# Fitting a nanobody to a SnoaL-like enzyme

How can one binder satisfy a surface where oily side chains lie among charges of both signs, beside a loop rich in glycine and proline? This site on a putative bacterial SnoaL-like aldol condensation-catalyzing enzyme poses that problem.

Target sequence: MSTVSTGSTASDARLEANKRTVLAFYQAAINEKDHHAAAKLLGDTYIQHNPRIADGLEGFREFVETLRVDFPDLRCEVRRIFAEGDHVIAHVHGVRVPGGPVTAIVDIFRLEGGRIAEHWDVMQQVPDEARNRNGMF

Starting nanobody: EVQLVESGGGLVQAGGSLRLFCAASGFTLGGFQIAWLRQAPGKRREWVALIRPSGRTYYADSVKDRFTISRDNAKNTVSLQMNSLKPEDTAIYFCARFDDGWFDLWGQGTQVTVSS

Co-folded model of the target and the binder:
Amino acid sequence: MSTVSTGSTASDARLEANKRTVLAFYQAAINEKDHHAAAKLLGDTYIQHNPRIADGLEGFREFVETLRVDFPDLRCEVRRIFAEGDHVIAHVHGVRVPGGPVTAIVDIFRLEGGRIAEHWDVMQQVPDEARNRNGMF
Amino acid sequence: EVQLVESGGGLVQAGGSLRLFCAASGFTLGGFQIAWLRQAPGKRREWVALIRPSGRTYYADSVKDRFTISRDNAKNTVSLQMNSLKPEDTAIYFCARFDDGWFDLWGQGTQVTVSS
């Protein structure tokens, strides 16, 4: 009886904590481009599925350094965020250069022990023409 | 084999004009977004202008209304017309292919020097 109620409450709290961790990761890694701060949110291992980014913690460091060199003014804004089980999914608005094209991003993270252990994404730059007026966000 | 090569750099007086060219070999430019970036001594690289396959253009605020990026698909080139040049425009100018959210191919750069 009591175990069912406790399990549900603990699961909800874990999902909210995982979402907060991913939001903090975006701020540290992407917006601030501080790989030291961002690495504290990663697990002992980090599995990268974006084919443009090298695997592991060293690959993560290289990725953040590339952002600092090539896209120092890159900003992202999380528009929607969901959590289920150990995964967090975020719908992200990204602008690589000020006043430049907008990119719509969906990131998937797997967390383990409250830390980010694995990452996937798909990205689409917002096209010049659309068949509706609703936008991609 | 796949490369971008910049040309047209040089020394020019303040208020003058210069036209840079970015030529592609080993691939067709028309399907890609192409950007111009620049790096002055002691400063980080900054973006200048970008052109999409559609012909839509984007500019950094510092060069807006003075610089024009354009594409010539028949010649497989992108150019940057720079007018009303200022000493602050002195830099090495690079063209780069912007693909899938990344700069994945860079030219070697061409020096532009604007004297007062």

All structures and changes in binding are computed, not measured. Numbering runs sequentially along each chain, without an antibody scheme. Each candidate is built on and compared with the baseline, the best design so far.

## Tyr58Asn/Trp102Tyr

What if aromatics in binding loops CDR2 and CDR3 become smaller and more polar?

The pair is predicted to be strongly deleterious. Binder Tyr58 rests against target Gly100 and Pro101, whereas asparagine only grazes target Gly99. Tyrosine at 102 hydrogen-bonds to target Asn50 but leaves Ile53, Phe63 and Thr66, probably a poor trade for nonpolar burial.

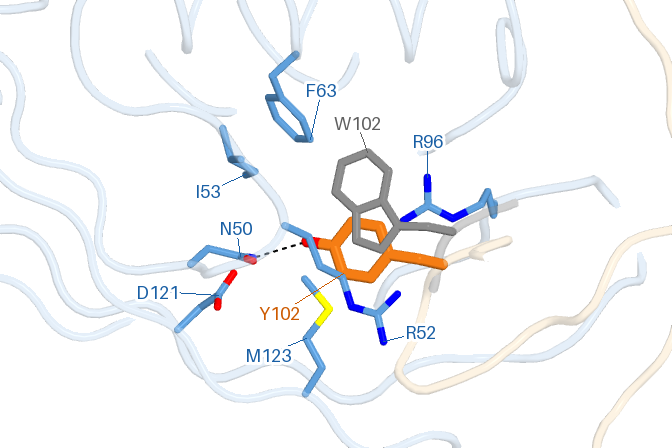
Trp102Tyr, with the old side chain gray, the new one orange, and target residues including Asn50, Ile53 and Phe63 blue. These views use one predicted model apiece and draw its polar contacts as dashes; some don't hold up in repeat predictions, and the text doesn't count them.

## Asp100Tyr/Phe103Ala

Can CDR3 gain a ring in one place and shed one in another?

A strongly deleterious effect is predicted. Tyrosine, like the aspartate before it, merely brushes target Arg52 and Met123. Alanine gives up phenylalanine's contact with target Asp70 and Phe71, the likelier cost.

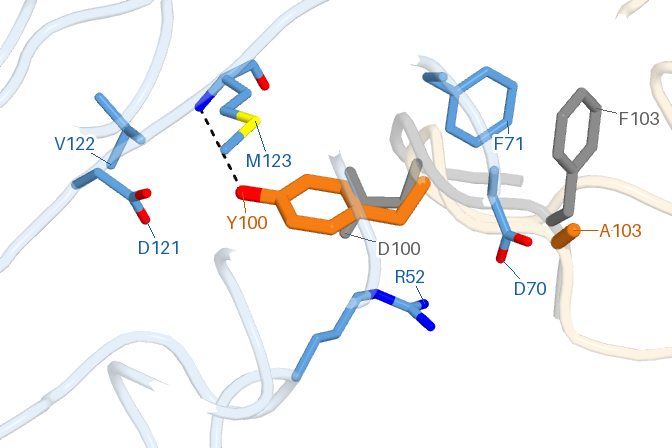
Asp100Tyr/Phe103Ala near target Arg52, Asp70, Phe71 and Met123.

## Asp100Arg/Gly101Pro

How does CDR3 take a charge reversal and a stiffer backbone?

This candidate is predicted to be deleterious. Binder Arg100 makes a backbone hydrogen bond to target Arg52, and proline keeps glycine's bond to target Arg96, but binder Phe103 loses target Asp70. Neighboring positive charges or a constrained loop may be responsible.

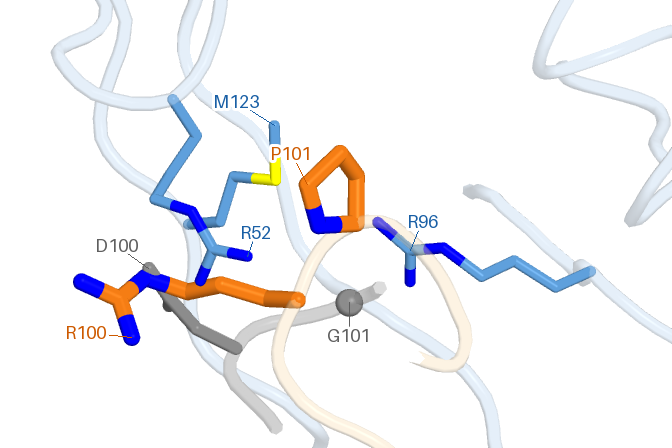
Asp100Arg/Gly101Pro with target Arg52, Arg96 and Met123.

## Asp100Ser/Gly101Ile

What about serine and isoleucine at those positions?

They are predicted to be beneficial, and this candidate replaces the starting design as baseline. Serine settles against target Gln125, where aspartate had little contact with anything. Isoleucine retains the backbone bond to target Arg96 and meets Met123, a suitable nonpolar partner. Binder Arg52 also gains a hydrogen bond to target Gln125, and binder Trp102 reaches target Phe71, so the benefit may be distributed.

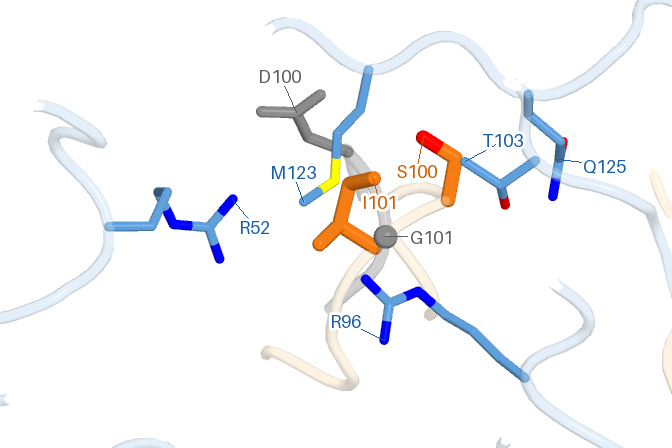
Asp100Ser/Gly101Ile beside target Arg96, Met123 and Gln125.

## Leu50Val/Arg56Tyr

What follows from shortening a leucine and removing a charge in CDR2?

The prediction is strongly deleterious. Valine falls short of target Pro101, which leucine touched. Tyrosine stays against target Asp128 and hydrogen-bonds to Glu129, but cannot reproduce arginine's salt bridge to Asp128. Either loss could matter.

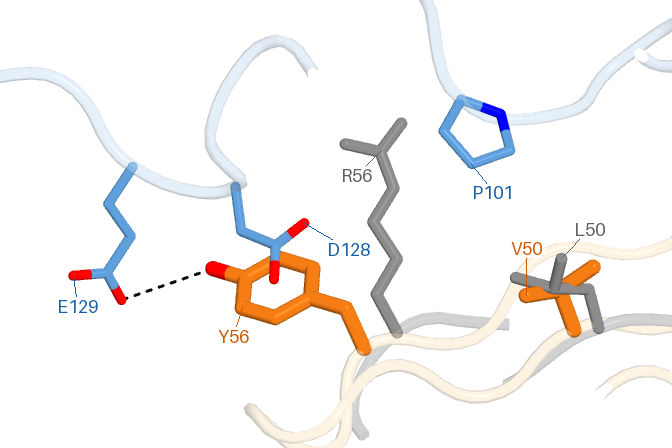
Leu50Val/Arg56Tyr with target Pro101, Asp128 and Glu129.

## Arg52Asn/Phe103Asp

How do two short polar side chains fare?

They are predicted to be strongly deleterious. Binder Arg52 spans target Gln125, the Val126 backbone and Asp128, while asparagine only hydrogen-bonds to Asp128. Binder Asp103 pairs with target Arg52 but abandons Asp70 and Phe71. The new salt bridge apparently cannot repay these losses.

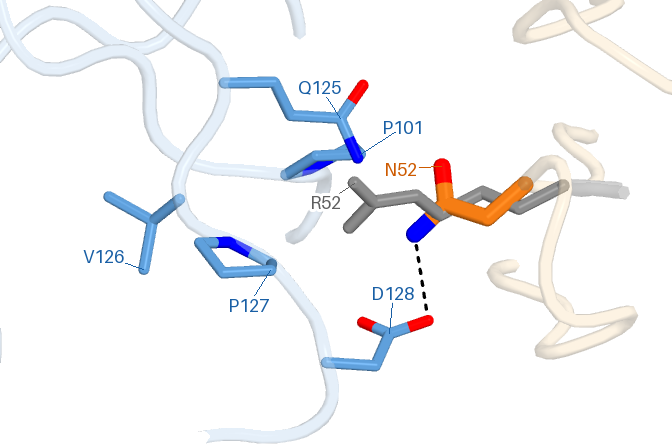
Arg52Asn facing target Gln125, Val126 and Asp128.

## Gln33Thr/Trp102Leu

What happens with threonine in CDR1 and leucine in CDR3?

The combination is predicted to be strongly deleterious. Threonine loses glutamine's hydrogen bond to target Gln125. Leucine still meets target Phe63, Thr66 and Phe71, but lacks tryptophan's contact with target Arg52 and Leu67. A broad, flat ring may fill this patch better.

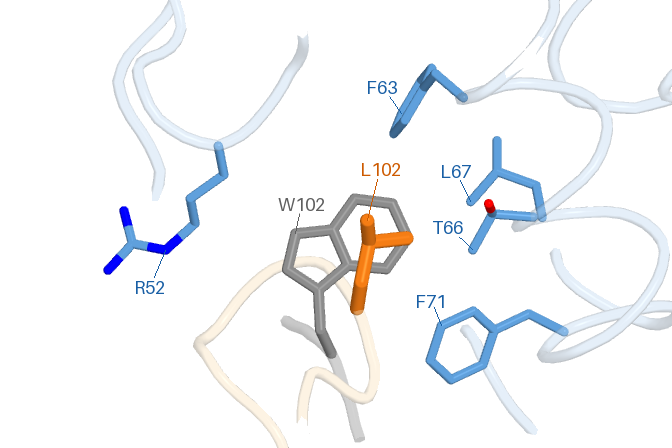
Trp102Leu among target Arg52, Phe63, Thr66, Leu67 and Phe71.

## Arg56Pro/Ser100Arg

What if CDR2 gives up an arginine and CDR3 acquires one?

The exchange is predicted to be deleterious. Proline touches target Asp128 without the former salt bridge, while binder Arg100 contacts target Gln125 just as serine did. The missing charge pair seems the simplest explanation.

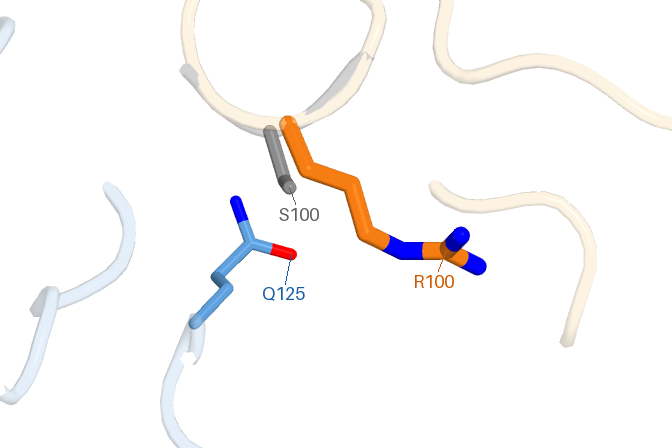
Ser100Arg beside target Gln125.

## Ile101Gly/Phe103Tyr

How does restoring glycine combine with adding a hydroxyl?

The result is predicted to be beneficial, and both mutations enter the baseline. Glycine releases target Met123 but keeps the backbone bond to Arg96. Tyrosine, like phenylalanine, lies against target Asp70 and Phe71, a mixed surface that may suit a polar-tipped ring. Binder Phe98 gains target Gln125 as binder Arg52 and Ser100 lose contacts there, and binder Trp102 trades target Leu67 for Ile53. These shifts do not clearly explain the gain.

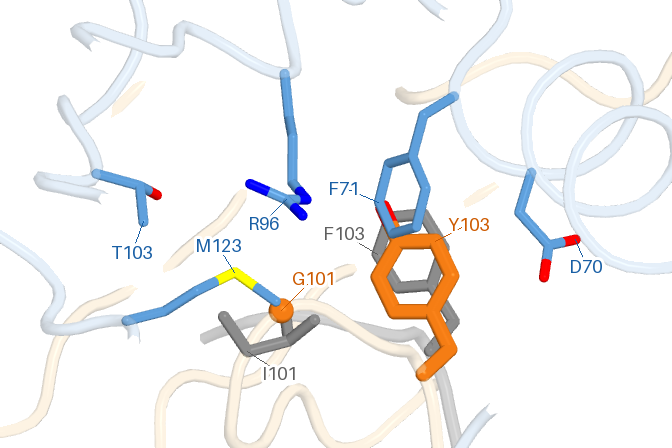
Ile101Gly/Phe103Tyr with target Asp70, Phe71, Arg96 and Met123.

## Arg52His/Asp99Gly

What comes of replacing two oppositely charged binder residues?

This is predicted to be strongly deleterious. Histidine hydrogen-bonds to target Gln125 and Asp128, but lacks arginine's salt bridge and its bond to the target Val126 backbone. Glycine removes the salt bridge between binder Asp99 and target Arg52, so charge pairing probably suffers in both loops.

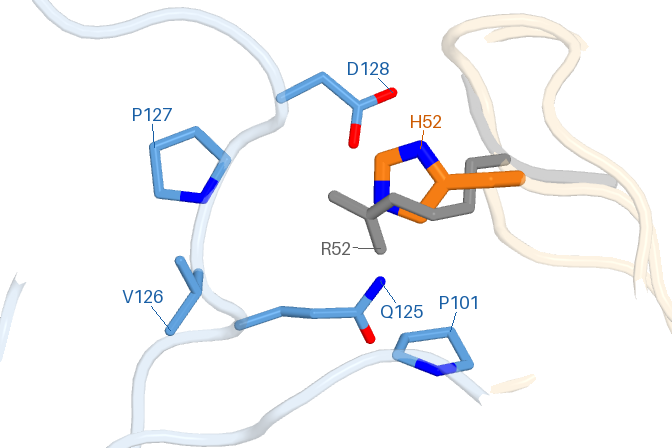
Arg52His near target Gln125, Val126 and Asp128.

## Arg52Lys/Ser100Gly

Can lysine stand in for arginine, alongside another CDR3 glycine?

A deleterious outcome is predicted. Lysine preserves the salt bridge to target Asp128 but loses Pro101 and the Val126 backbone, suggesting that arginine's forked head supplies more than charge. Binder position 100 has only glancing contacts either way, though glycine may loosen the loop.

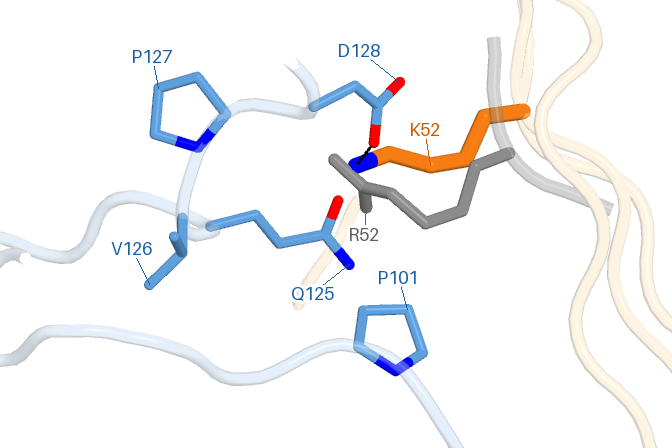
Arg52Lys with target Pro101, Val126 and Asp128.

## Arg52His/Tyr58Arg

What if histidine takes binder position 52 and arginine appears at 58?

The candidate is predicted to be strongly deleterious. The original arginine engaged target Pro101, Val126 and Asp128, and the tyrosine covered target Gly100 and Pro101. The variant cannot be placed reliably, so its contacts offer no explanation.

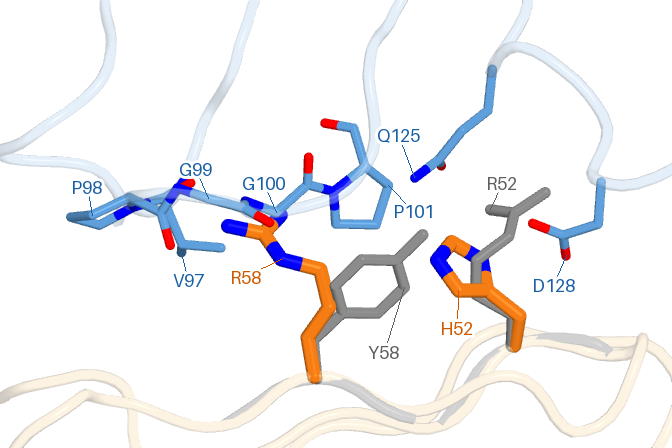
Arg52His/Tyr58Arg laid onto the baseline's pose, near target Gly100, Pro101 and Asp128.

## Arg52His/Asp104His

How does a histidine in each of these loops perform?

The predicted effect is strongly deleterious. Binder His52 only skims target Gln125, giving up arginine's partners. Binder His104 hydrogen-bonds to target Arg52 in place of aspartate's salt bridge. Mostly neutral histidine is presumably a weak substitute for either charge.

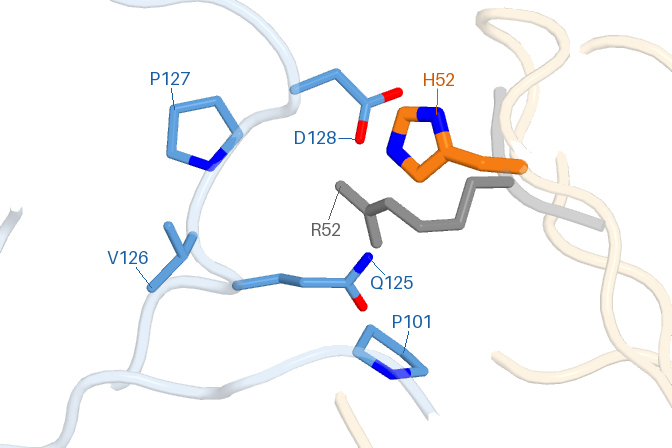
Arg52His beside target Pro101, Gln125 and Asp128.

## Phe98Tyr/Trp102Phe

What if two CDR3 aromatics become different aromatics?

These mutations are predicted to be beneficial and are carried forward. Tyrosine keeps target Phe71 and Arg96, though not Gln125. Phenylalanine meets target Arg52, Ile53, Phe63 and Thr66, just as tryptophan did. A compact nonpolar ring may fit more comfortably, but no new contact accounts for the gain, and neither mutation can be credited alone.

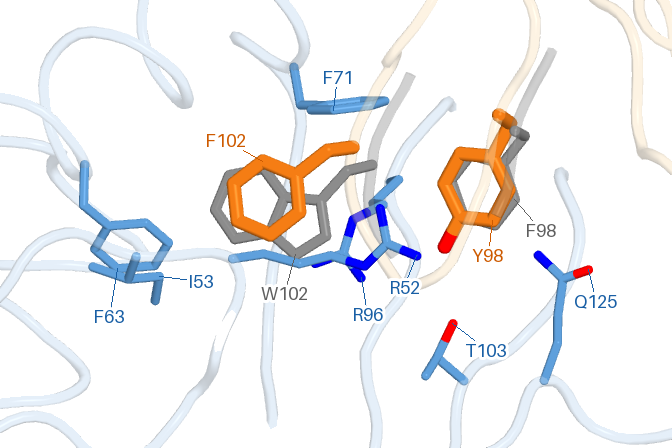
Phe98Tyr/Trp102Phe among target Arg52, Ile53, Phe63, Phe71 and Arg96.

## Tyr58Ile/Tyr103Phe

How does the binder respond when two tyrosines become purely nonpolar residues?

The change is predicted to be strongly deleterious. Isoleucine leaves target Gly100 and Pro101 and scarcely reaches Gly99, perhaps because a branched chain cannot lie along this loop as a ring does. Binder Phe103 keeps target Phe71 but loses Asp70.

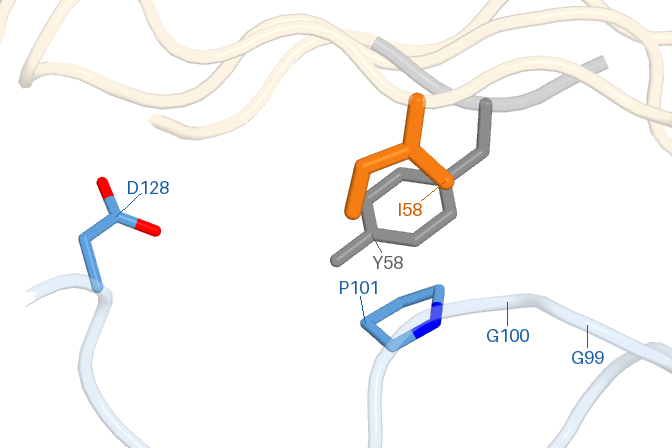
Tyr58Ile by target Gly99, Gly100 and Pro101.

## Tyr98Leu/Gly101Tyr

Can a tyrosine shift along CDR3?

The move is predicted to be deleterious. Leucine retains target Phe71 and Arg96, and binder Tyr101 adds contact with target Asn50, Arg52 and Met123. However, binder Phe102 loses target Ile53, and binder Asp104 loses its salt bridge to target Arg52. The added bulk may displace its neighbors.

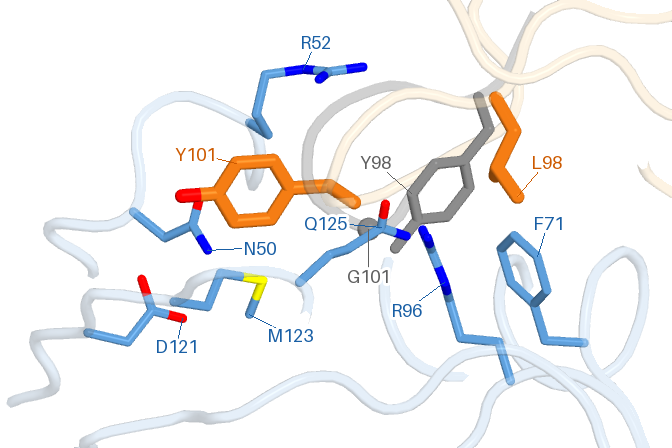
Tyr98Leu/Gly101Tyr with target Asn50, Arg52, Phe71, Arg96 and Met123.

## Tyr58Met/Tyr98Lys

What do flexible chains do in place of two rings?

They are predicted to be strongly deleterious. Binder Tyr58 covered target Gly100 and Pro101, and binder Tyr98 met target Phe71 and Arg96. Lysine might be repelled by that arginine, but the modelled placement is too uncertain to say.

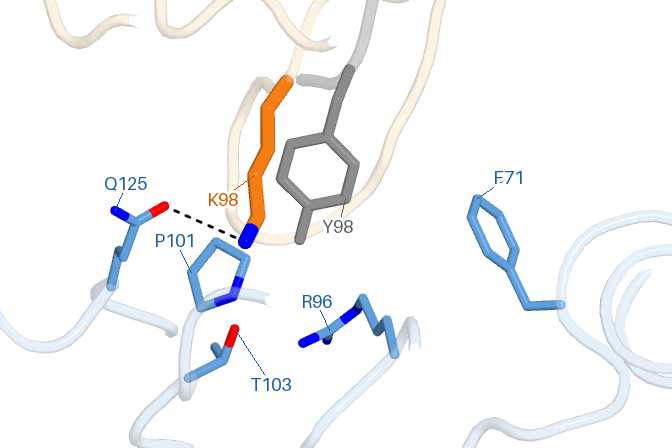
Tyr98Lys near target Phe71 and Arg96.

## Phe98Tyr/Asp100Ser/Trp102Phe/Phe103Tyr

Which design comes out best overall?

It is the Phe98Tyr/Trp102Phe candidate, which inherits Asp100Ser and Phe103Tyr, with position 101 back at glycine. Together these mutations are predicted to be strongly beneficial relative to the start, and the interface is modelled with confidence.

Final sequence: EVQLVESGGGLVQAGGSLRLFCAASGFTLGGFQIAWLRQAPGKRREWVALIRPSGRTYYADSVKDRFTISRDNAKNTVSLQMNSLKPEDTAIYFCARYDSGFYDLWGQGTQVTVSS

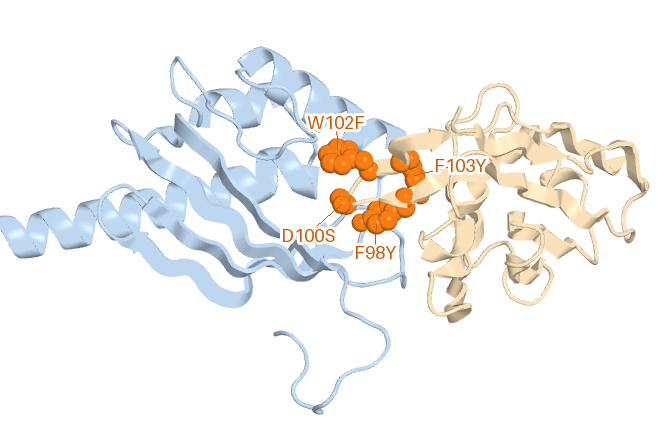
The final complex, with the target pale blue, the binder pale orange, and side chains that differ from the start as orange spheres.

## What does this target want from a binder?

Because mutations came in pairs, individual preferences are inferences. In CDR2, the predictions favor arginines at 52 and 56 against target Asp128, with the former also reaching the Val126 backbone. They favor keeping binder Leu50 and Tyr58 against target Pro101, and the CDR1 residue Gln33 bonded to target Gln125.

In CDR3, they favor aromatic rings: tyrosines at 98 and 103 around target Phe71, and phenylalanine at 102 against target Ile53 and Phe63. Binder Asp99 and Asp104 complement target Arg52, while small residues serve at 100 and 101, although isoleucine is also accommodated at 101.

The predictions argue against removing these charge pairs, replacing the rings with nonaromatic chains, or putting arginine or tyrosine at 100 and proline or tyrosine at 101. A new hydrogen bond or salt bridge appears to be poor compensation when established packing is lost.